User: A leucine on one helix of RsbW, from Cyanobacteriota, lies between an arginine a turn before it and a glutamate a turn after. What does this mix of oily and charged surface want from a 75-residue minibinder?

The target is: MPLPQITPLQVPSSLDSLAKVLSWFDQLYQSFIPKSVWLRCQLALAEGFTNAVRHAHKGLSSDLQIDLEVTVLEQQVEIRIWDFGSPFDLMKQIKDLPTDIDHHSGGGRGLKLMRDIADYLSYEQEEDGRNCLLIVKQFSTDY

The starting binder is: SKSREELKKKMEKALEEAKKKGNSAMVQAFESLIDIFLNGDLSDDERFYLVELMIRIQEEIVEEAEAEAAEEAAQ

Computed backbone of the complex, before any changes:
């Protein structure tokens, strides 16, 4: 088994791309991964992608692309989503999640889903100016 | 339980509205989310947040359609 398996995707920054993103992720499934873990990762991906579309579109052209990357390792899955949105707004929402999430509307509740699923969650600006959302989920395998 | 059944009905309603609008990409996305709800071994909180995600997506689709209709009426 050639691990790590690293698979990229690029799609238009549109909610219309969500179906392609979810279908693409499902095709990457490998049987050593518990199916429930994979489906929960797919849910986190759906949330992360819709956030990237919403944040990237604040005043920007609909011609923008969103890059995604899934890395499958022996005991973890990594999901990376790049956008050109403002990193300040998302970082504030992430910092507020553990203490402010209740039943308030808006993006705060959506970020709680990723936080509940992920073992590690970060959003940082990279050297090329893009913002990268990283969702990491760890799992155990039995031989 | 009764709460899980109510959430399932909300998802099915959202799916039906996407079908009425003929948005096949969104129908496919919603069908995938429903599969996760049924088969993902989700906690009650995760199920609630999944339904909230679907509702936010549906609301954005409705808002885009209303904005387009208002723009056309103004011409």
């Amino acid at each position: 088994m050639p691990l790590p398996q690293i698979t990229p995707l690029q799609v238009p920054s549109s909610l219309d791309s969500l179906a392609k993103v979810l279908s693409w992720f499902d095709q990457l499934y490998q049987s050593f991964i518990p199916k429930s873990v994979w489906l929960r990762c797919q849910l986190a991906l759906a949330e992360g992608f819709t956030n990237a579309v919403r944040h990237a579109h604040k005043g920007l052209s609909s011609d923008l692309q969103i890059d995604l990357e899934v890395t499958v390792l022996e005991q973890q899955v990594e999901i990376r989503i790049w956008d050109f949105g403002s990193p300040f707004d998302l970082m504030k929402q992430i910092k507020d999640l553990p203490t402010d999430i209740d039943h308030h509307s808006g993006g705060g509740r959506g970020l709680k889903l990723m936080r509940d699923i992920a073992d590690y969650l970060s959003y940082e600006q990279e050297e090329d100016g893009r913002n990268c959302l990283l969702i990491v989920k760890q799992f155990s395998t039995d031989y | 339980s009764k709460s899980r059944e109510e959430l399932k009905k909300k998802m099915e309603k959202a799916l039906e509205e996407a079908k009425k609008k003929g948005n096949s990409a969104m129908v496919q996305a919603f069908e995938s989310l429903i599969d996760i709800f049924l088969n993902g071994d989700l906690s009650d909180d995760e199920r609630f947040y999944l339904v909230e995600l679907m509702i936010r997506i549906q609301e954005e689709i409705v808002e885009e359609a209303e904005a387009e209709a208002a723009e056309e009426a103004a011409q």

Model: That leucine is target L43, and the binder meets it with I36 on helix 2, L42 in the following loop and L50 on helix 3. All structures and binding effects here are computed, not measured. Each round makes swaps in the template, meaning the best design so far.

User: Binder I36 rests against target L39, Q42 and L43, while E52 on helix 3 forms a salt bridge with target R109. Is it correct that I36M+E52I outperforms the template?

Model: No, it is predicted to underperform. M36 keeps the same neighbours, but I52 only grazes target G106 and R109. Either the lost charge or methionine's flexibility could be responsible.

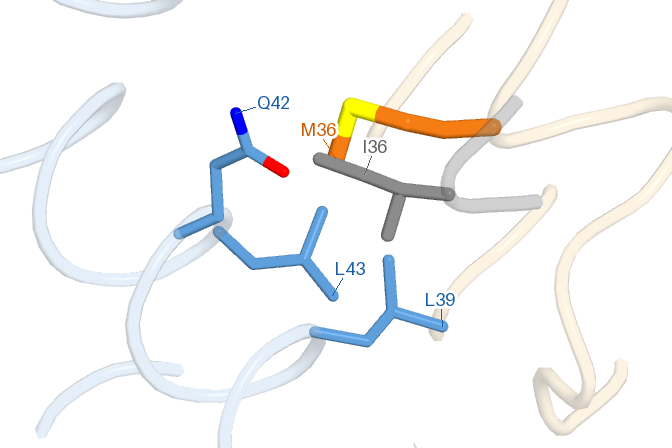
I36M is shown with the old side chain gray, the new one orange, and target L39, Q42 and L43 blue. Each close-up shows one of several predicted models, with close polar atoms joined by dashes; the text follows the consensus of the predictions, so the two can differ.

User: Binder A25, on helix 2, just brushes target D16 and A19. Assume it changes along with I36, in A25K+I36H. Is binding predicted to drop?

Model: Yes, it is predicted to drop sharply. K25 stays at the fringe, while H36 touches target L39 and hydrogen-bonds to Q42 but leaves L43. A polar ring may suit these leucines poorly, though this pair cannot separate the swaps.

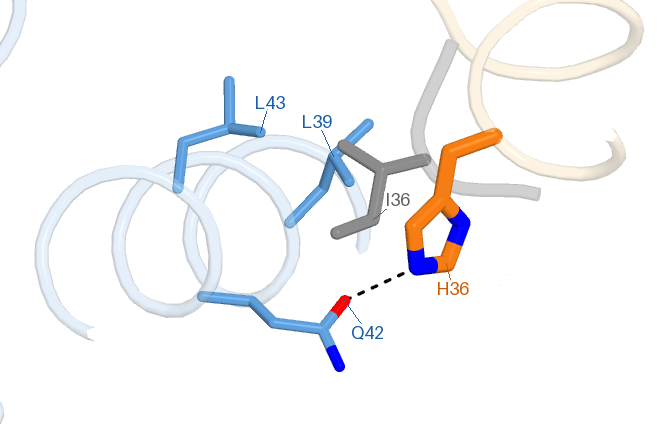
I36H is shown with target L39, Q42 and L43.

User: What would you expect from I36H alone, at that same patch?

Model: Expect much weaker binding, so histidine does harm even without A25K. It again hydrogen-bonds to target Q42 and loses L43, which suggests that the bond cannot repay the lost hydrophobic packing.

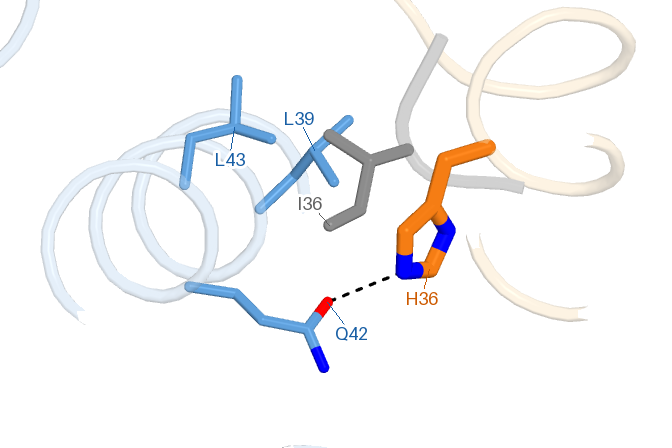
I36H appears beside target L39, Q42 and L43.

User: Binder L42 leans from the loop onto target R40 and L43. Is the effect of L42Y on affinity positive, negative or null?

Model: Strongly negative, in the prediction. Y42 contacts target L39 and L43 and hydrogen-bonds to the L39 backbone, but the binder shifts, and helix 2 loses contacts with target L15, A19 and L22. The ring probably needs more room than the original placement allows.

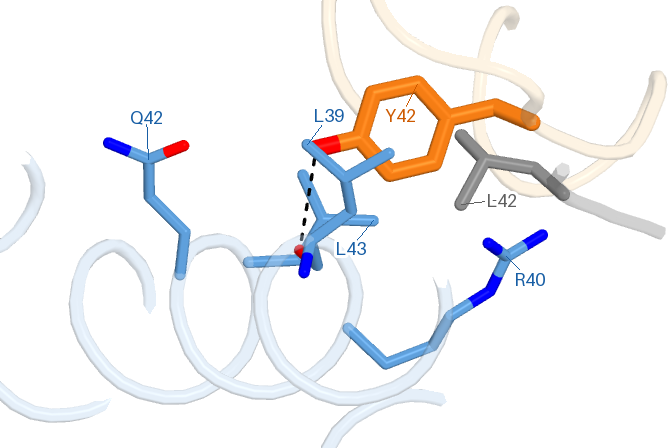
L42Y is shown with target L39, R40, Q42 and L43.

User: Binder D45, on helix 3, has no consistent partner on the target. Is it correct that D45R outperforms the template?

Model: Yes, it is predicted to bind better, and it becomes the template. R45 forms a salt bridge with target D116. A long, positive side chain plausibly reaches an acid that the short, negative aspartate could only repel.

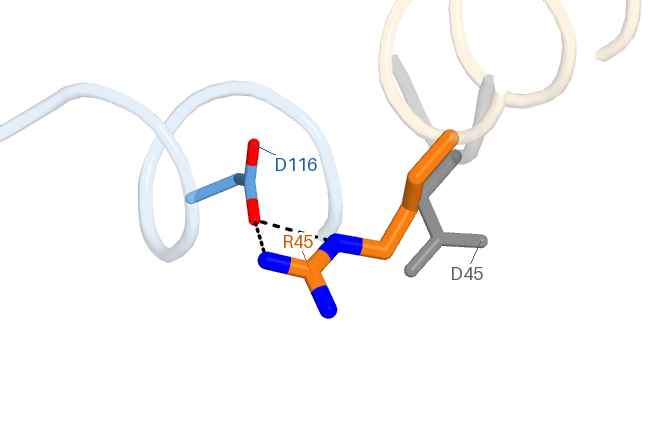
D45R is shown with target D116.

User: Binder L33, on helix 2, sits against target L22. Assuming L33Y is introduced, is binding predicted to drop?

Model: Yes, a steep drop is predicted. Y33 still touches L22, and binder R56 loses a hydrogen bond to target N51. The ring may be too bulky, but the contacts don't explain so large a loss.

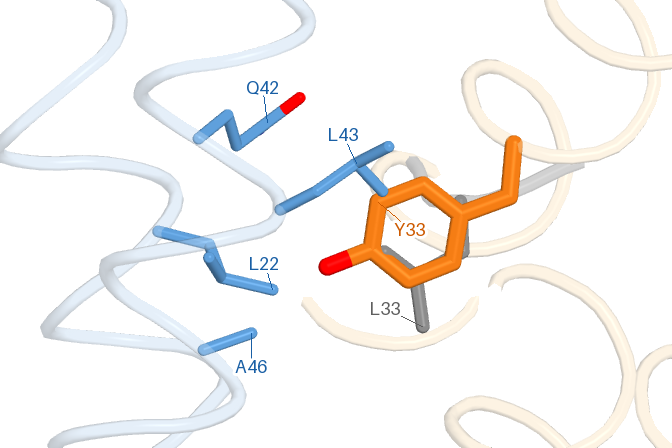
L33Y is shown with target L22, Q42, L43 and A46.

User: Binder G40, in the loop, hardly reaches target L39 and R40. What would you expect from G40Q?

Model: Expect weaker binding, most likely. Q40 does settle against target L39, so the cost may lie in the loop itself, where glycine allows backbone angles that other residues find difficult.

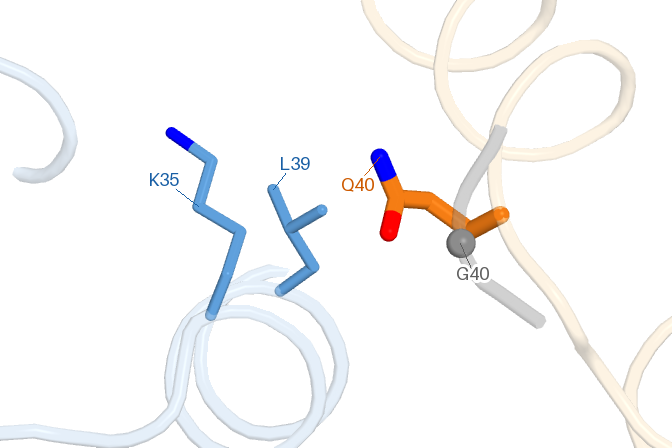
G40Q is shown with target K35 and L39.

User: Binder I36 and L42 together cover target L39, R40, Q42 and L43. Is the effect of I36E+L42V positive, negative or null?

Model: The predicted effect is very negative. No reliable bound arrangement emerges, so the new contacts are unknown. Placing a charge beside leucines while shortening a hydrophobic neighbour could undo this patch.

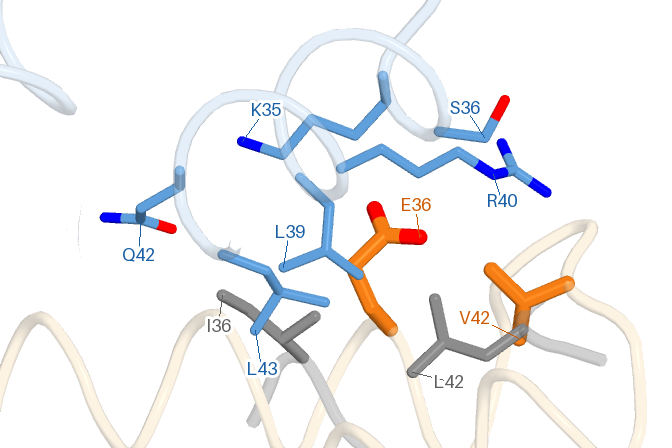
I36E+L42V is shown with target K35, S36, L39, R40, Q42 and L43.

User: I36F keeps the binder hydrophobic where it meets target L39, Q42 and L43. Does it outperform the template?

Model: No, it is predicted to fall far short. F36 touches the same residues, but binder L33 comes away from target L22. Hydrophobicity alone seems insufficient, and isoleucine's compact, branched shape probably matters.

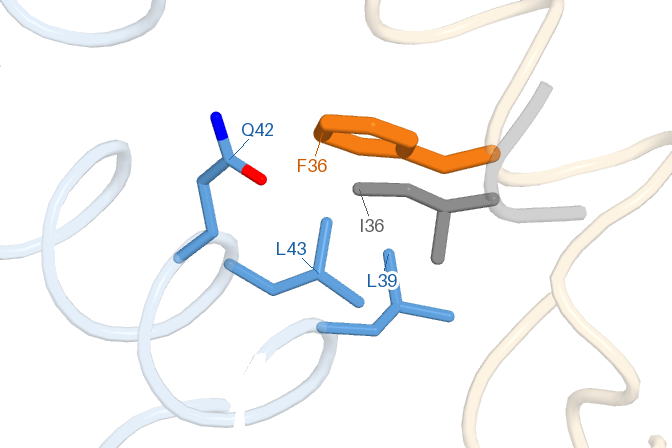
I36F is shown with target L39, Q42 and L43.

User: In this template, binder E52 pairs with target K112. Assume E52Y is introduced. Is binding predicted to drop?

Model: Yes, it is predicted to drop. Y52 finds no lasting contact. An acid may suit the positive surroundings of target R109 and K112 better than an aromatic ring does.

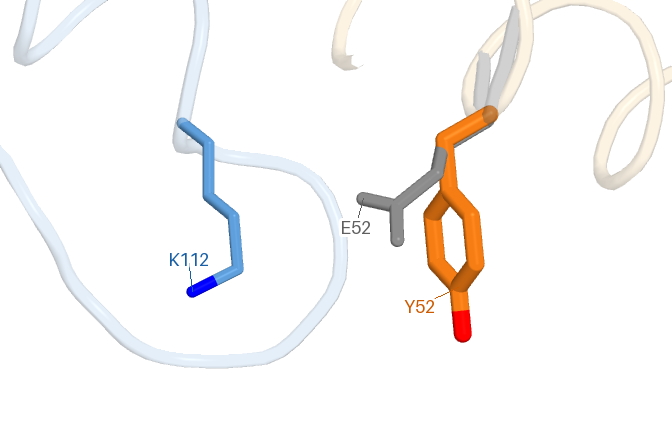
E52Y is shown with target K112.

User: Binder R45 holds its salt bridge with target D116. What would you expect from R45Y?

Model: Expect far weaker binding. Y45 lies against target K112 and D116, but the salt bridge is gone. Together with the aspartate comparison, this suggests that positive charge matters more here than filling space.

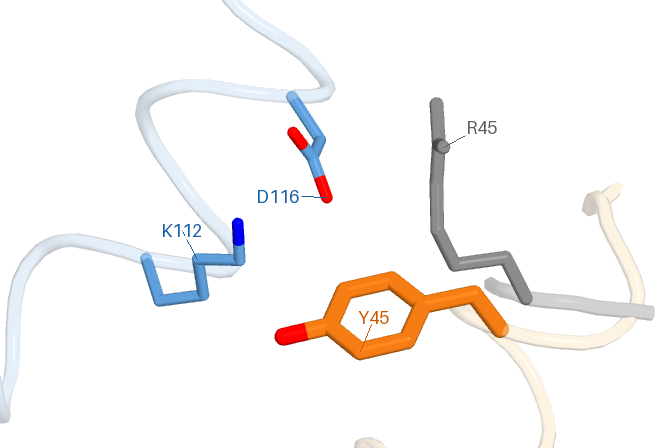
R45Y is shown with target K112 and D116.

User: I36M+L42Q changes both binder residues over the target stretch from L39 to L43. Is its effect positive, negative or null?

Model: Heavily negative, as modelled, and the binder cannot be placed with confidence. Polar glutamine may be a poor cover for target L43, although methionine could share the blame.

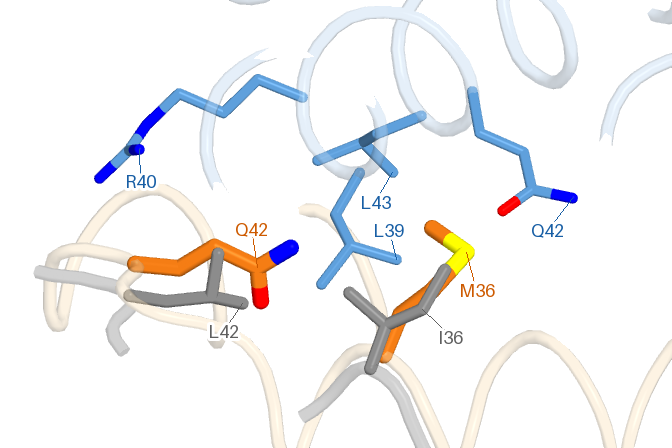
I36M+L42Q is shown with target L39, R40, Q42 and L43.

User: Binder S32 on helix 2 skims target L22, and I61 on helix 3 skims target L15. Is it correct that S32K+I61V outperforms the template?

Model: Yes, predicted binding improves, and both swaps join D45R in the template. K32 lies along target L22 and forms a salt bridge with D26, while V61 nestles against L15. Lysine's hydrocarbon stem and charged tip seem to match a leucine beside an acid, but neither swap can be credited alone.

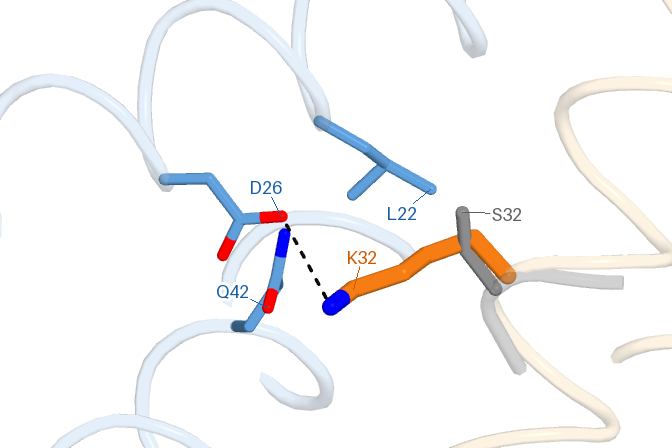
S32K is shown with target L22, D26 and Q42.

User: Binder Y49, on helix 3, spreads over target K112, L113 and D116. Assuming Y49S is introduced, is binding predicted to drop?

Model: No, it is predicted to stay level, and the template keeps Y49. Serine retains only the contact with target L113, so the ring's wider reach apparently adds little.

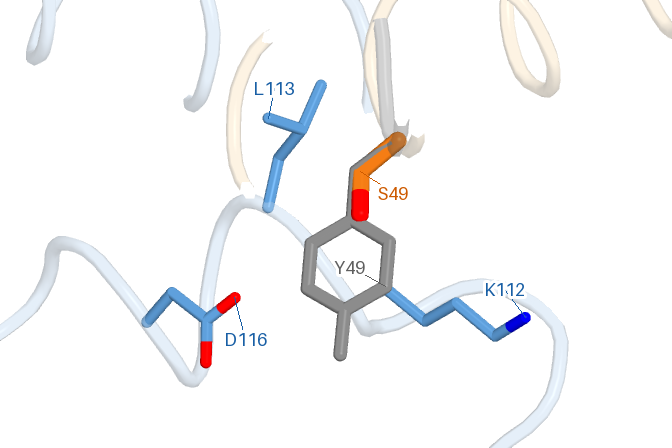
Y49S is shown with target K112, L113 and D116.

User: Binder A29 on helix 2 fits against target L18 and A19, and I57 on helix 3 against target T50. What would you expect from A29M+I57H?

Model: Expect much weaker binding. There is no trustworthy structure to read contacts from. Methionine may crowd a space sized for alanine, or histidine may spoil the packing at target T50.

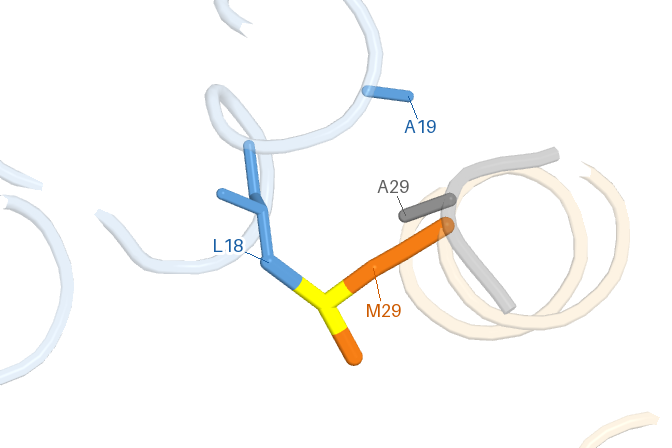
A29M is shown with target L18 and A19.

User: Binder A25 now rests on target D16, and E52 still pairs with target K112. Is the effect of A25D+E52D positive, negative or null?

Model: About null in the prediction, so the template stands. D25 stays against target D16, while D52 loses the salt bridge and only grazes R109. That bridge seems dispensable, perhaps because the negative charge remains nearby.

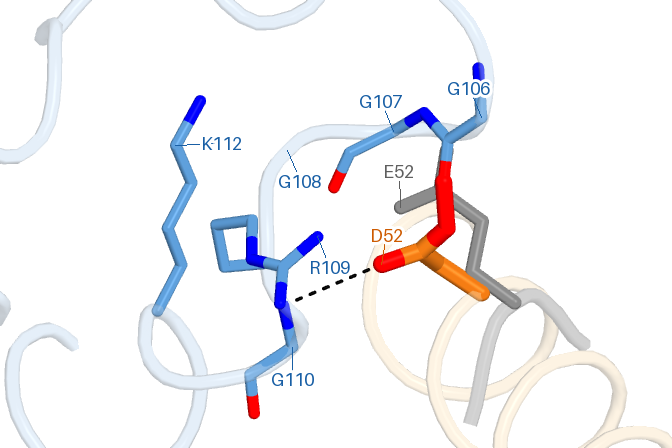
E52D is shown with target G106, G107, G108, R109, G110 and K112.

User: Y49S+E52D shortens the binder residues facing target K112, L113 and D116. Does that outperform the template?

Model: No, predicted performance is on par, and neither swap is kept. S49 touches target L113 and D52 just reaches R109. Both let go of target K112, which suggests that direct contact there contributes little.

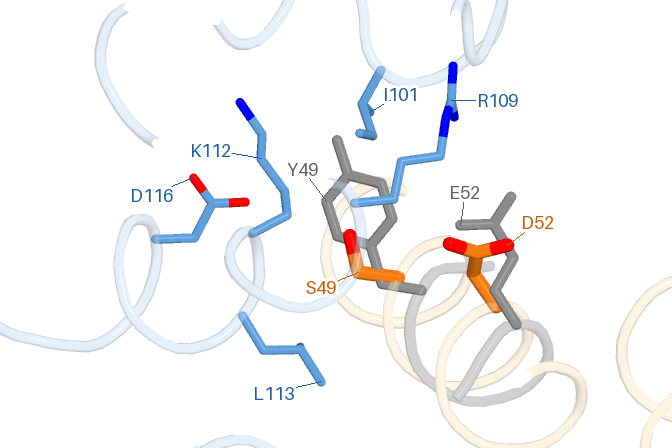
Y49S+E52D is shown with target I101, R109, K112, L113 and D116.

User: Binder L42 sits on target L43 in this template. Assume L42A is introduced. Is binding predicted to drop?

Model: Yes, a large drop is predicted. A42 leaves target L43 and scarcely reaches L39, and binder I36 also loses target Q42 and L43. The leucine probably both covers this patch and supports its neighbour's packing.

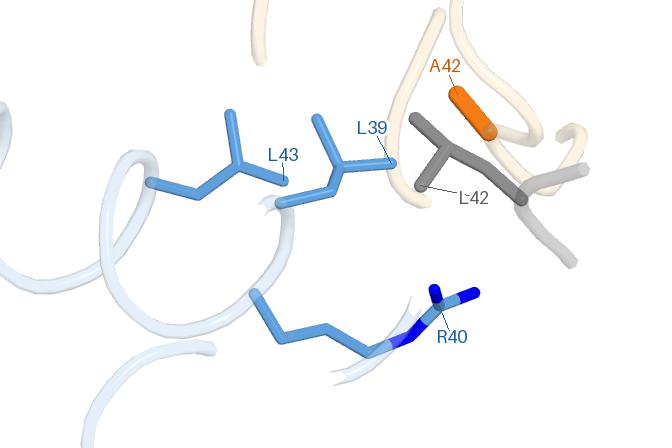
L42A is shown with target L39, R40 and L43.

User: Which design comes out best overall?

Model: The one carrying S32K+D45R+I61V, which is predicted to bind better than the start and has a confidently modelled interface.

Its sequence is: SKSREELKKKMEKALEEAKKKGNSAMVQAFEKLIDIFLNGDLSDRERFYLVELMIRIQEEVVEEAEAEAAEEAAQ

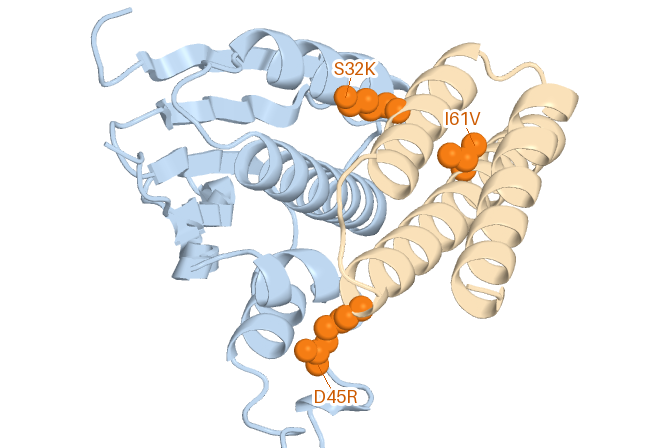
The final complex is shown with the target pale blue, the binder pale orange and the side chains changed by S32K+D45R+I61V as orange spheres.

User: So what does this target want from a binder?

Model: The predictions favor closely fitted aliphatic side chains over target L39 and L43, with isoleucine at binder position 36 and leucine at 42. They also favor leucine over tyrosine at 33 and glycine over glutamine at 40. Binder A29 and I57 are worth keeping, though they are only changed together.

Around that core, they favor positive side chains that reach target acids, most clearly binder R45 at target D116. Binder K32 at target D26 and V61 at target L15 are supported as a pair. Binder position 49 accepts tyrosine or serine, and 52 accepts either acid but fares worse with tyrosine.

They argue against aromatic rings at binder positions 33, 36, 42 and 45, against shrinking 42 to alanine, and against polar replacements in the core, where even a new hydrogen bond does not appear to make up for a poorer fit.